# Side-chain recognition between a minibinder and a DUF600 family protein

The target is a DUF600 family protein from Sphingomonas.

Target sequence: MVTDGSAPDAALHALCQAIVGDIVYATRDWELIVLVFELEGRTRDFGYVFETGDRWEAETPENWDVLSLAKAFRASTAQPGAPGWKKCLLRIERASGAVQVDFDHSGEKWQPDYADPAAFARRLRDWPR

Starting minibinder sequence: VSIFVIDFPIKNGRSFRLVFEVDDDGNKSLVFLEFTNDDDDDDDDDDDLIRFIFSIIRILFRQ

This is the structural model for those sequences.
Amino acid sequence: MVTDGSAPDAALHALCQAIVGDIVYATRDWELIVLVFELEGRTRDFGYVFETGDRWEAETPENWDVLSLAKAFRASTAQPGAPGWKKCLLRIERASGAVQVDFDHSGEKWQPDYADPAAFARRLRDWPR
Amino acid sequence: VSIFVIDFPIKNGRSFRLVFEVDDDGNKSLVFLEFTNDDDDDDDDDDDLIRFIFSIIRILFRQ
Repeated sequence: MVTDGSAPDAALHALCQAIVGDIVYATRDWELIVLVFELEGRTRDFGYVFETGDRWEAETPENWDVLSLAKAFRASTAQPGAPGWKKCLLRIERASGAVQVDFDHSGEKWQPDYADPAAFARRLRDWPR
Repeated sequence: VSIFVIDFPIKNGRSFRLVFEVDDDGNKSLVFLEFTNDDDDDDDDDDDLIRFIFSIIRILFRQ
């Protein structure tokens, strides 16, 4: 049961703090972190880090606390009698501190494109708000 | 450019999927990294092994 808007906001804040504090990102000069969490049933995560000069790398958090906090965030958005979202896209901008969250209820969004991985990475970088 | 997909199982439903490109000069770039955790996992003591594997992946593909 979602009790108010502050519980999801607090869970998202804790998740984002754990992400930016993860050694994978804290040791880099990143501009944008993008993560996709798939948390219904078997859990999966993947992502990208984008840096200056149009550099990017495939990267995901090392610390298991991030996955636990992502699950807590999903639980905080639960509504009685409704199926939860299947995937979540999270974008964190360093300079602004802006956080974007998009949900996927069907499981069809953000499918990796192994034939053109750079185009896929750019599509996630530029995902519309 | 050649694309390689590797499913790298660890144990008990935990695995990585790696996708890397190899260019005409033989240079490798990691272009996708996904961690999967099966809900049937009953052994939390392998966290250090998973962290070590993350470290190895980063060494192999980072400049």

All structures and outcomes here are computed predictions, and none has been tested in the laboratory.

## 1. V31->I and N37->L

Two substitutions in the binder's third strand, V31->I and N37->L, make predicted binding stronger than in the starting design. Residue 31 keeps its backbone hydrogen bond to target Y48 and its contact with target P117, but the larger isoleucine leans on target Y114 where valine meets target W56. Leucine 37 preserves the main-chain pairing with target T43, though it gives up another hydrogen bond to that residue. A better nonpolar fit at position 31 is plausible, but neither change is tested alone. This mutant becomes the reference, on which further substitutions are made and judged.

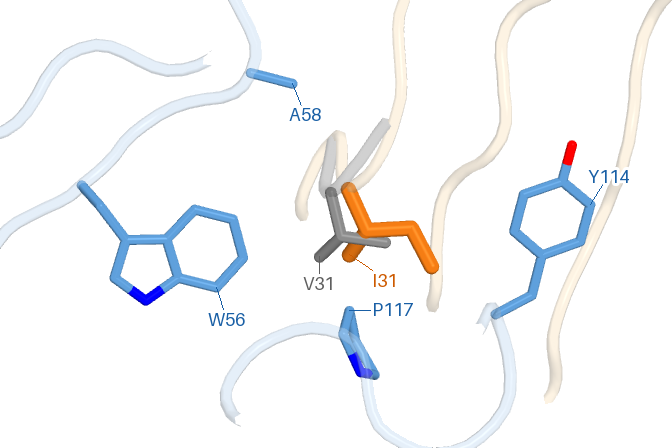
Binder V31->I, with the old side chain in gray, the new one in orange, and target W56, A58, Y114 and P117 in blue. The close-ups each come from a single predicted structure, whose polar contacts are dashed; a bond that most other predictions lack is treated as absent in the text.

## 2. R17->M and F35->Y

With R17->M in the second strand and F35->Y in the third, predicted binding is much weaker. Residue 17 only grazes target Y114 in either form. Tyrosine 35 retains the backbone pairing with target D45 and the contact with target L67, and also reaches target W64. Elsewhere, binder V5 and I31 lose hold of target Y114, while binder R58 gains contacts. These mixed changes do not clearly explain so large a loss. The reference stands.

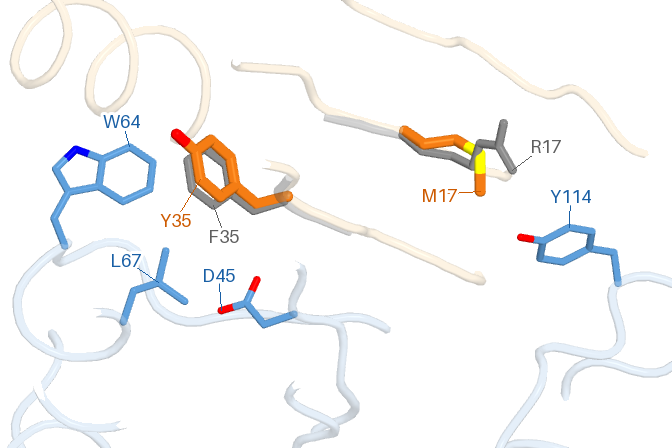
Binder F35->Y and R17->M with target D45, W64, L67 and Y114.

## 3. R14->Y, V19->F, E34->W and R62->I

This mutant combines R14->Y, V19->F and E34->W in the strands with R62->I in the terminal loop, and predicted binding is far weaker. In the reference, binder R14 lies against target W64, binder V19 against target Y114, and binder E34 against target R44 and F46. The mutant cannot be placed reliably on the target, so its contacts are unknown. The bulky rings may crowd surfaces that already meet, but that is conjecture. None of the substitutions is kept.

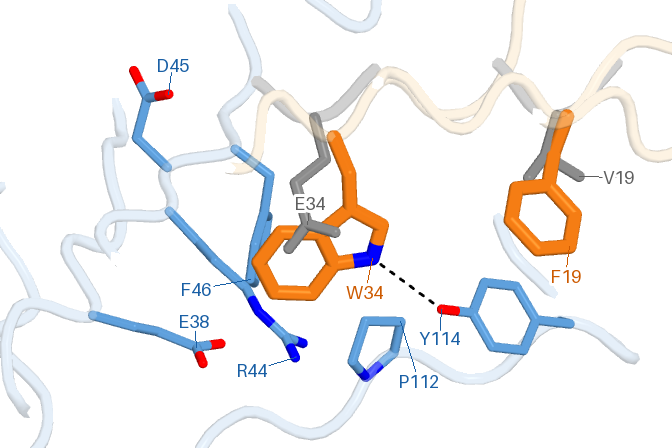
Binder E34->W and V19->F with target R44, F46, P112 and Y114.

## 4. E34->H, D43->L, F54->M and R62->E

Predicted binding is much weaker when E34->H, D43->L, F54->M and R62->E are made together. The two loop residues, binder D43 and R62, have little contact in the reference. Binder F54, however, extends from the helix onto target V24, T60, P61 and E62, and binder E34 rests on target R44 and F46. Losing the broad phenylalanine ring could be costly, but no dependable arrangement of the complex emerges to show which change is responsible. The reference is retained.

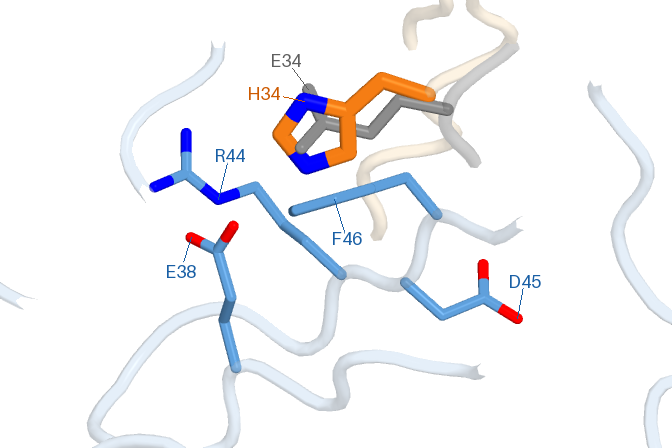
Binder E34->H with target E38, R44, D45 and F46.

## 5. F35->R

The single substitution F35->R, in the third strand, gives stronger predicted binding. Phenylalanine pairs through its backbone with target D45 and touches target L67. Arginine keeps both contacts and adds a salt bridge to target D45, hydrogen bonds to the backbone of target P61 and N63, and packing against target T60, P61 and W64.

The site appears to suit both parts of arginine: a hydrocarbon stem that can lie along nonpolar groups, and a positive tip that can donate hydrogen bonds to a carboxylate and to loop carbonyls. This mutant is the new reference.

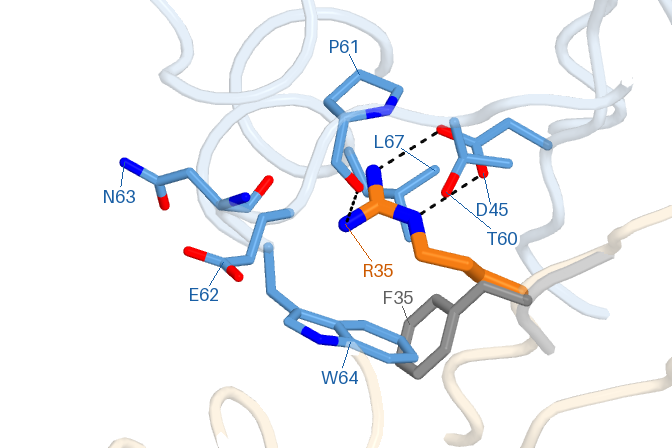
Binder F35->R with target D45, T60 through W64, and L67.

## 6. R14->K, L33->F, E34->Q and R58->H

Together, R14->K, L33->F and E34->Q in the strands and R58->H in the helix make predicted binding stronger. Binder L33 touches only target T60, whereas phenylalanine spreads across target A58, E59 and T60. Glutamine 34 still lies on target R44 and F46, but no longer holds a negative charge near target E38. Lysine 14 maintains the contact with target W64, and histidine 58 exchanges a salt bridge to target E59 for a hydrogen bond and packing.

Wider coverage and reduced repulsion are reasonable explanations, although the individual contributions cannot be separated. All four substitutions pass into the reference.

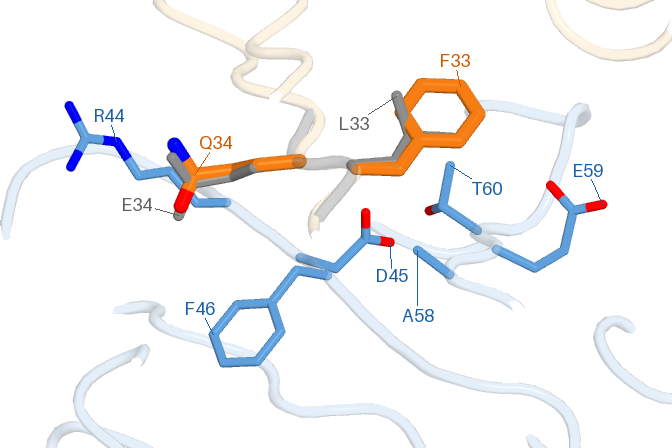
Binder L33->F and E34->Q with target R44, F46, A58, E59 and T60.

## 7. F16->M, R35->M, D38->G and F54->L

For the mutant carrying F16->M, R35->M, D38->G and F54->L, predicted binding is far weaker. Methionine 35 keeps the backbone pairing and some packing, but cannot reproduce arginine's salt bridge to target D45 or its hydrogen bonds to the target loop from T60 to N63. In the second strand, methionine 16 leaves target W64. Glycine 38 removes a loop salt bridge to target R42, and leucine 54 holds only target E62 out of the patch that phenylalanine covers. Each change removes something, so the cost may be shared. The mutant is discarded.

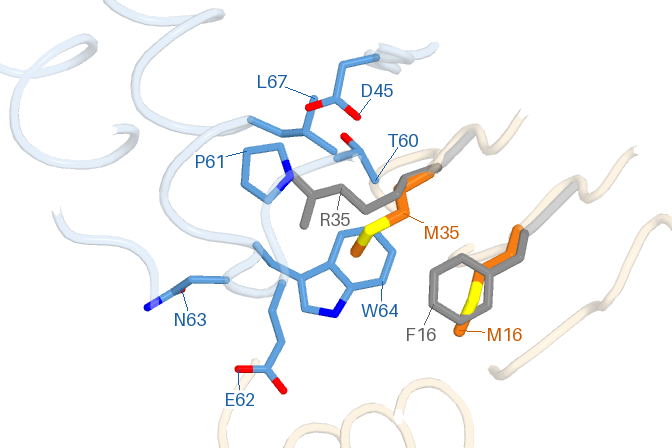
Binder R35->M and F16->M with target D45, T60 through W64, and L67.

## 8. F33->Y

F33->Y adds just a hydroxyl to a third-strand ring, and predicted binding becomes much weaker. Tyrosine still covers target A58, E59 and T60. Nearby, however, binder R35 loses its hydrogen bond to target T60, and binder F54 comes away from target T60 and P61. The hydroxyl gains no hydrogen bond to the target, and may be too bulky or too polar for this junction of strand and helix. Phenylalanine stays.

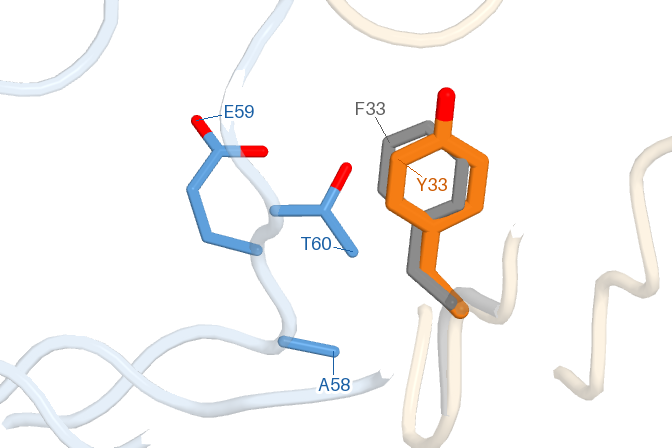
Binder F33->Y with target A58, E59 and T60.

## 9. D44->Y

The substitution D44->Y, in the binder's acidic loop, leaves predicted binding about the same. Aspartate sits near the like charge of target D65, while tyrosine finds no lasting partner. That repulsion apparently costs little, perhaps because water screens it. The reference keeps aspartate.

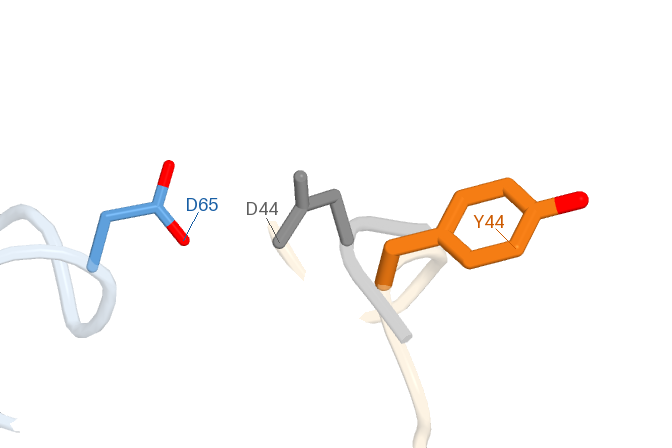
Binder D44->Y with target D65.

## 10. L30->I

Weaker predicted binding follows L30->I in the third strand. Leucine rests on target A58, but isoleucine only brushes target W56 and A58. Binder F33 also loses contact with target A58 and E59, and binder R35 loses its hydrogen bond to target T60. Because the two side chains are isomers, shape is the likely cause: branching closer to the backbone may unsettle this stretch of strand. Leucine is retained.

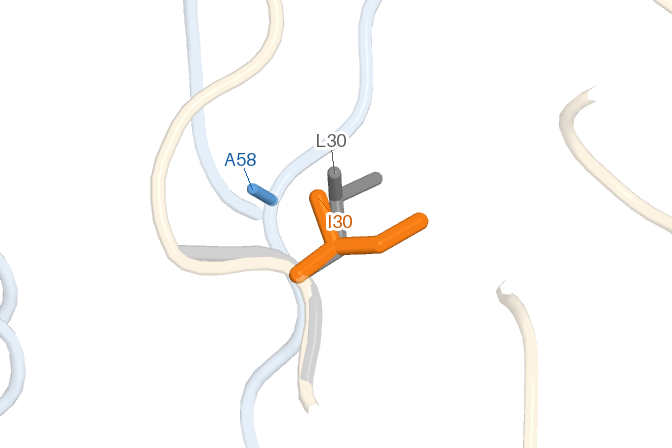
Binder L30->I with target A58.

## 11. T36->E

With T36->E, also in the third strand, predicted binding is essentially unchanged. Threonine hydrogen bonds to target R44 and lies against it. Glutamate keeps the packing and forms salt bridges to target R42 and R44. The charges are complementary, but their attraction may only repay the cost of stripping water from them. The substitution is not adopted.

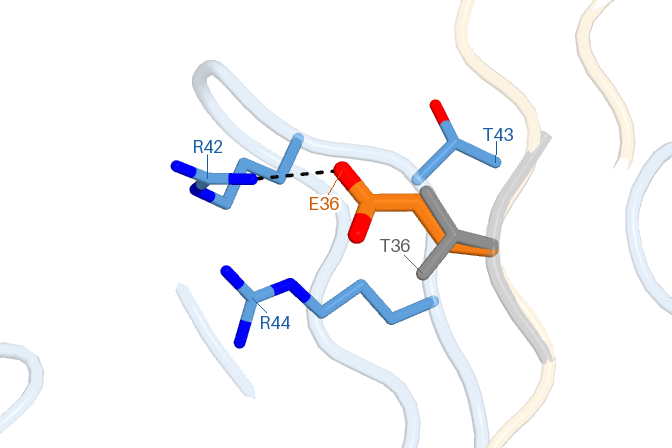
Binder T36->E with target R42, T43 and R44.

## 12. R17->K and Q34->R

The strand substitutions R17->K and Q34->R make little difference to predicted binding. Lysine 17 gives up arginine's hydrogen bond to target Y114. Arginine 34 stays on target R44 and F46 and gains a salt bridge to target E38, but brings its positive charge close to target R44. With an acid and a base both nearby, either charge at position 34 meets some repulsion, which may be why neutral glutamine serves adequately. The reference is unchanged.

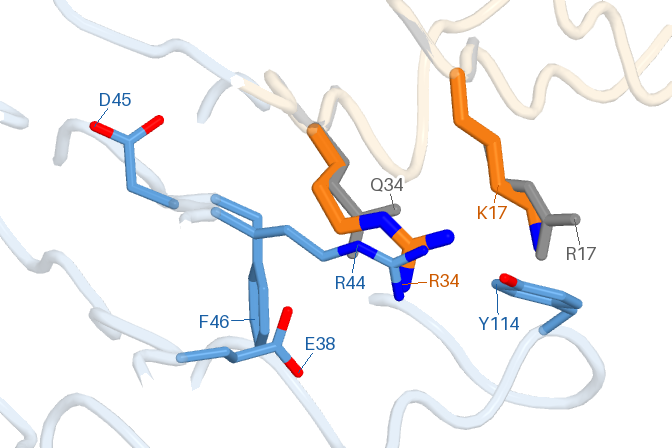
Binder Q34->R and R17->K with target E38, R44, F46 and Y114.

## 13. I50->K

In the helix, I50->K makes predicted binding weaker. Isoleucine lies against target W64. Lysine instead forms a salt bridge with target E59, hydrogen bonds to the backbone of target T60 and touches target E62. Meanwhile, binder F33 loses target A58 and E59, binder R35 loses its hydrogen bond to target T60, and binder D48 approaches the like charge of target E62. The new polar contacts seem to come at the expense of more useful ones, and isoleucine remains.

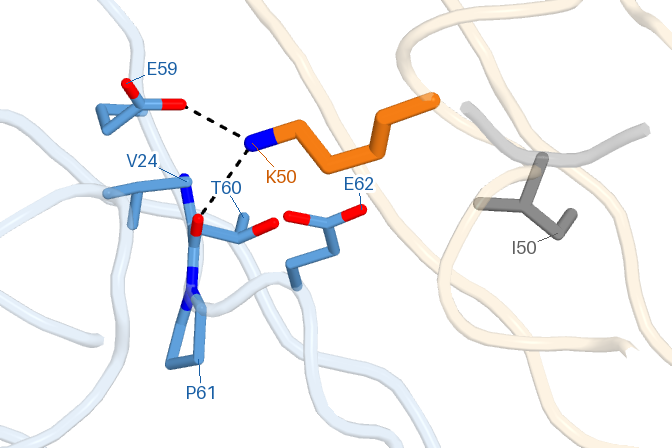
Binder I50->K, with the old binder laid onto the new pose, beside target V24 and E59 through E62.

## 14. I31->Y

Predicted binding is weaker for the third-strand mutant I31->Y. The backbone hydrogen bond to target Y48 and the contact with target P117 survive, but the packing against target Y114 disappears. Valine at this position also lacks that contact, which suggests that isoleucine offers a fit that neither the smaller nor the larger residue matches. The reference keeps isoleucine.

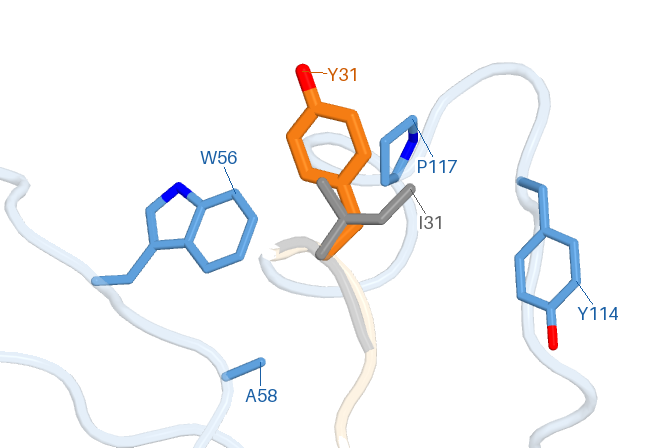
Binder I31->Y with target W56, A58, Y114 and P117.

## 15. R62->Q

Near the binder's C terminus, R62->Q leaves predicted binding much as it is. In this reference, arginine forms salt bridges with target E57 and E59 but also lies near the positive target R28. Glutamine makes no persistent contact. Attraction and repulsion may roughly cancel, or a mobile chain end may contribute little either way. The substitution is not carried forward.

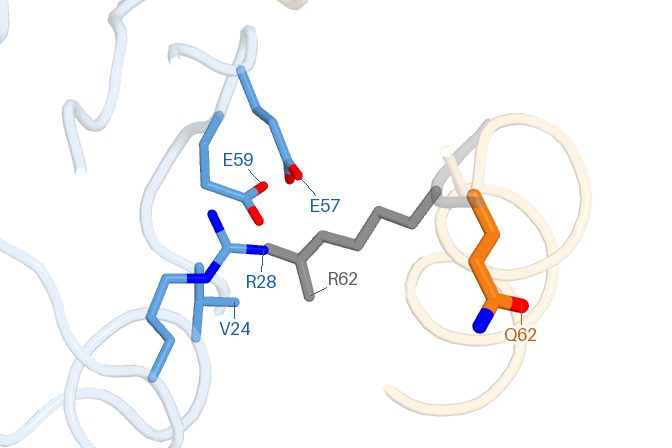
Binder R62->Q with target V24, R28, E57 and E59.

## 16. H58->T and R62->I

Pairing H58->T in the helix with R62->I gives weaker predicted binding. Threonine loses histidine's hydrogen bond and packing with target E59, and isoleucine loses the salt bridges to target E57 and E59. Binder L30 also leaves target A58, and the salt bridge from binder R51 to target E62 breaks. Since position 62 tolerates glutamine, the loss of histidine is the likelier cause, though isoleucine could carry a penalty of its own. The reference stands.

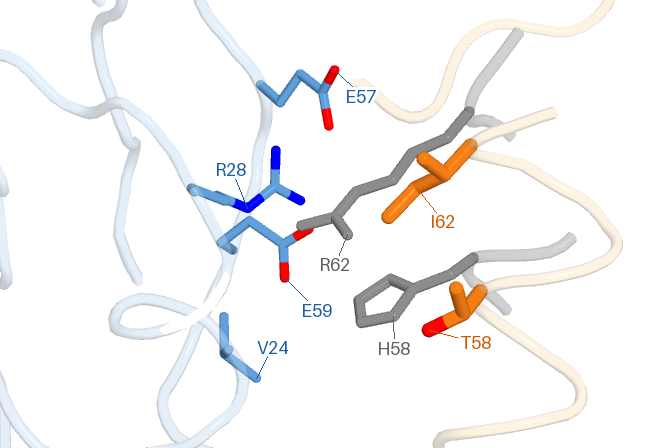
Binder R62->I and H58->T with target V24, R28, E57 and E59.

## The best design and what the target favors

The best design is mutant 6, which differs from the start by R14->K, V31->I, L33->F, E34->Q, F35->R, N37->L and R58->H. Its predicted binding is far stronger than that of the starting design, and its interface is modelled with confidence.

Final sequence: VSIFVIDFPIKNGKSFRLVFEVDDDGNKSLIFFQRTLDDDDDDDDDDDLIRFIFSIIHILFRQ

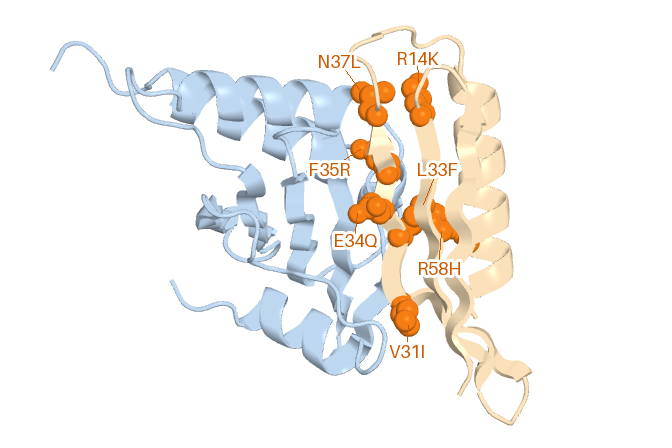
The whole final complex, with the target in pale blue, the binder in pale orange, and side chains that differ from the start as orange spheres.

The predictions favor a binder whose third strand pairs with target D45 and T43 through the backbone at positions 35 and 37, and hydrogen bonds to target Y48 from position 31. The clearest side-chain gain is arginine at 35, which links target D45 to the loop from T60 to W64. Along the same strand, the predictions prefer nonpolar residues of particular shape: leucine at 30 against target A58, isoleucine at 31 against target Y114 and P117, and phenylalanine at 33 across target A58 to T60. Neutral glutamine is accommodated at 34, near opposite target charges.

In the binder's helix, isoleucine at 50 is favored over lysine beside target W64. Binder F54 and H58, along with F16 in the second strand, also appear worth keeping, although the evidence comes only from combined substitutions.

The changes to avoid, according to these predictions, are tyrosine at binder position 31 or 33, isoleucine at 30, lysine at 50, and probably any replacement that strips position 35 of its polar contacts. Adjusting charge at binder positions 36, 44 and 62 has little predicted effect, so an extra salt bridge is a lower priority than preserving the fit around positions 30 to 35.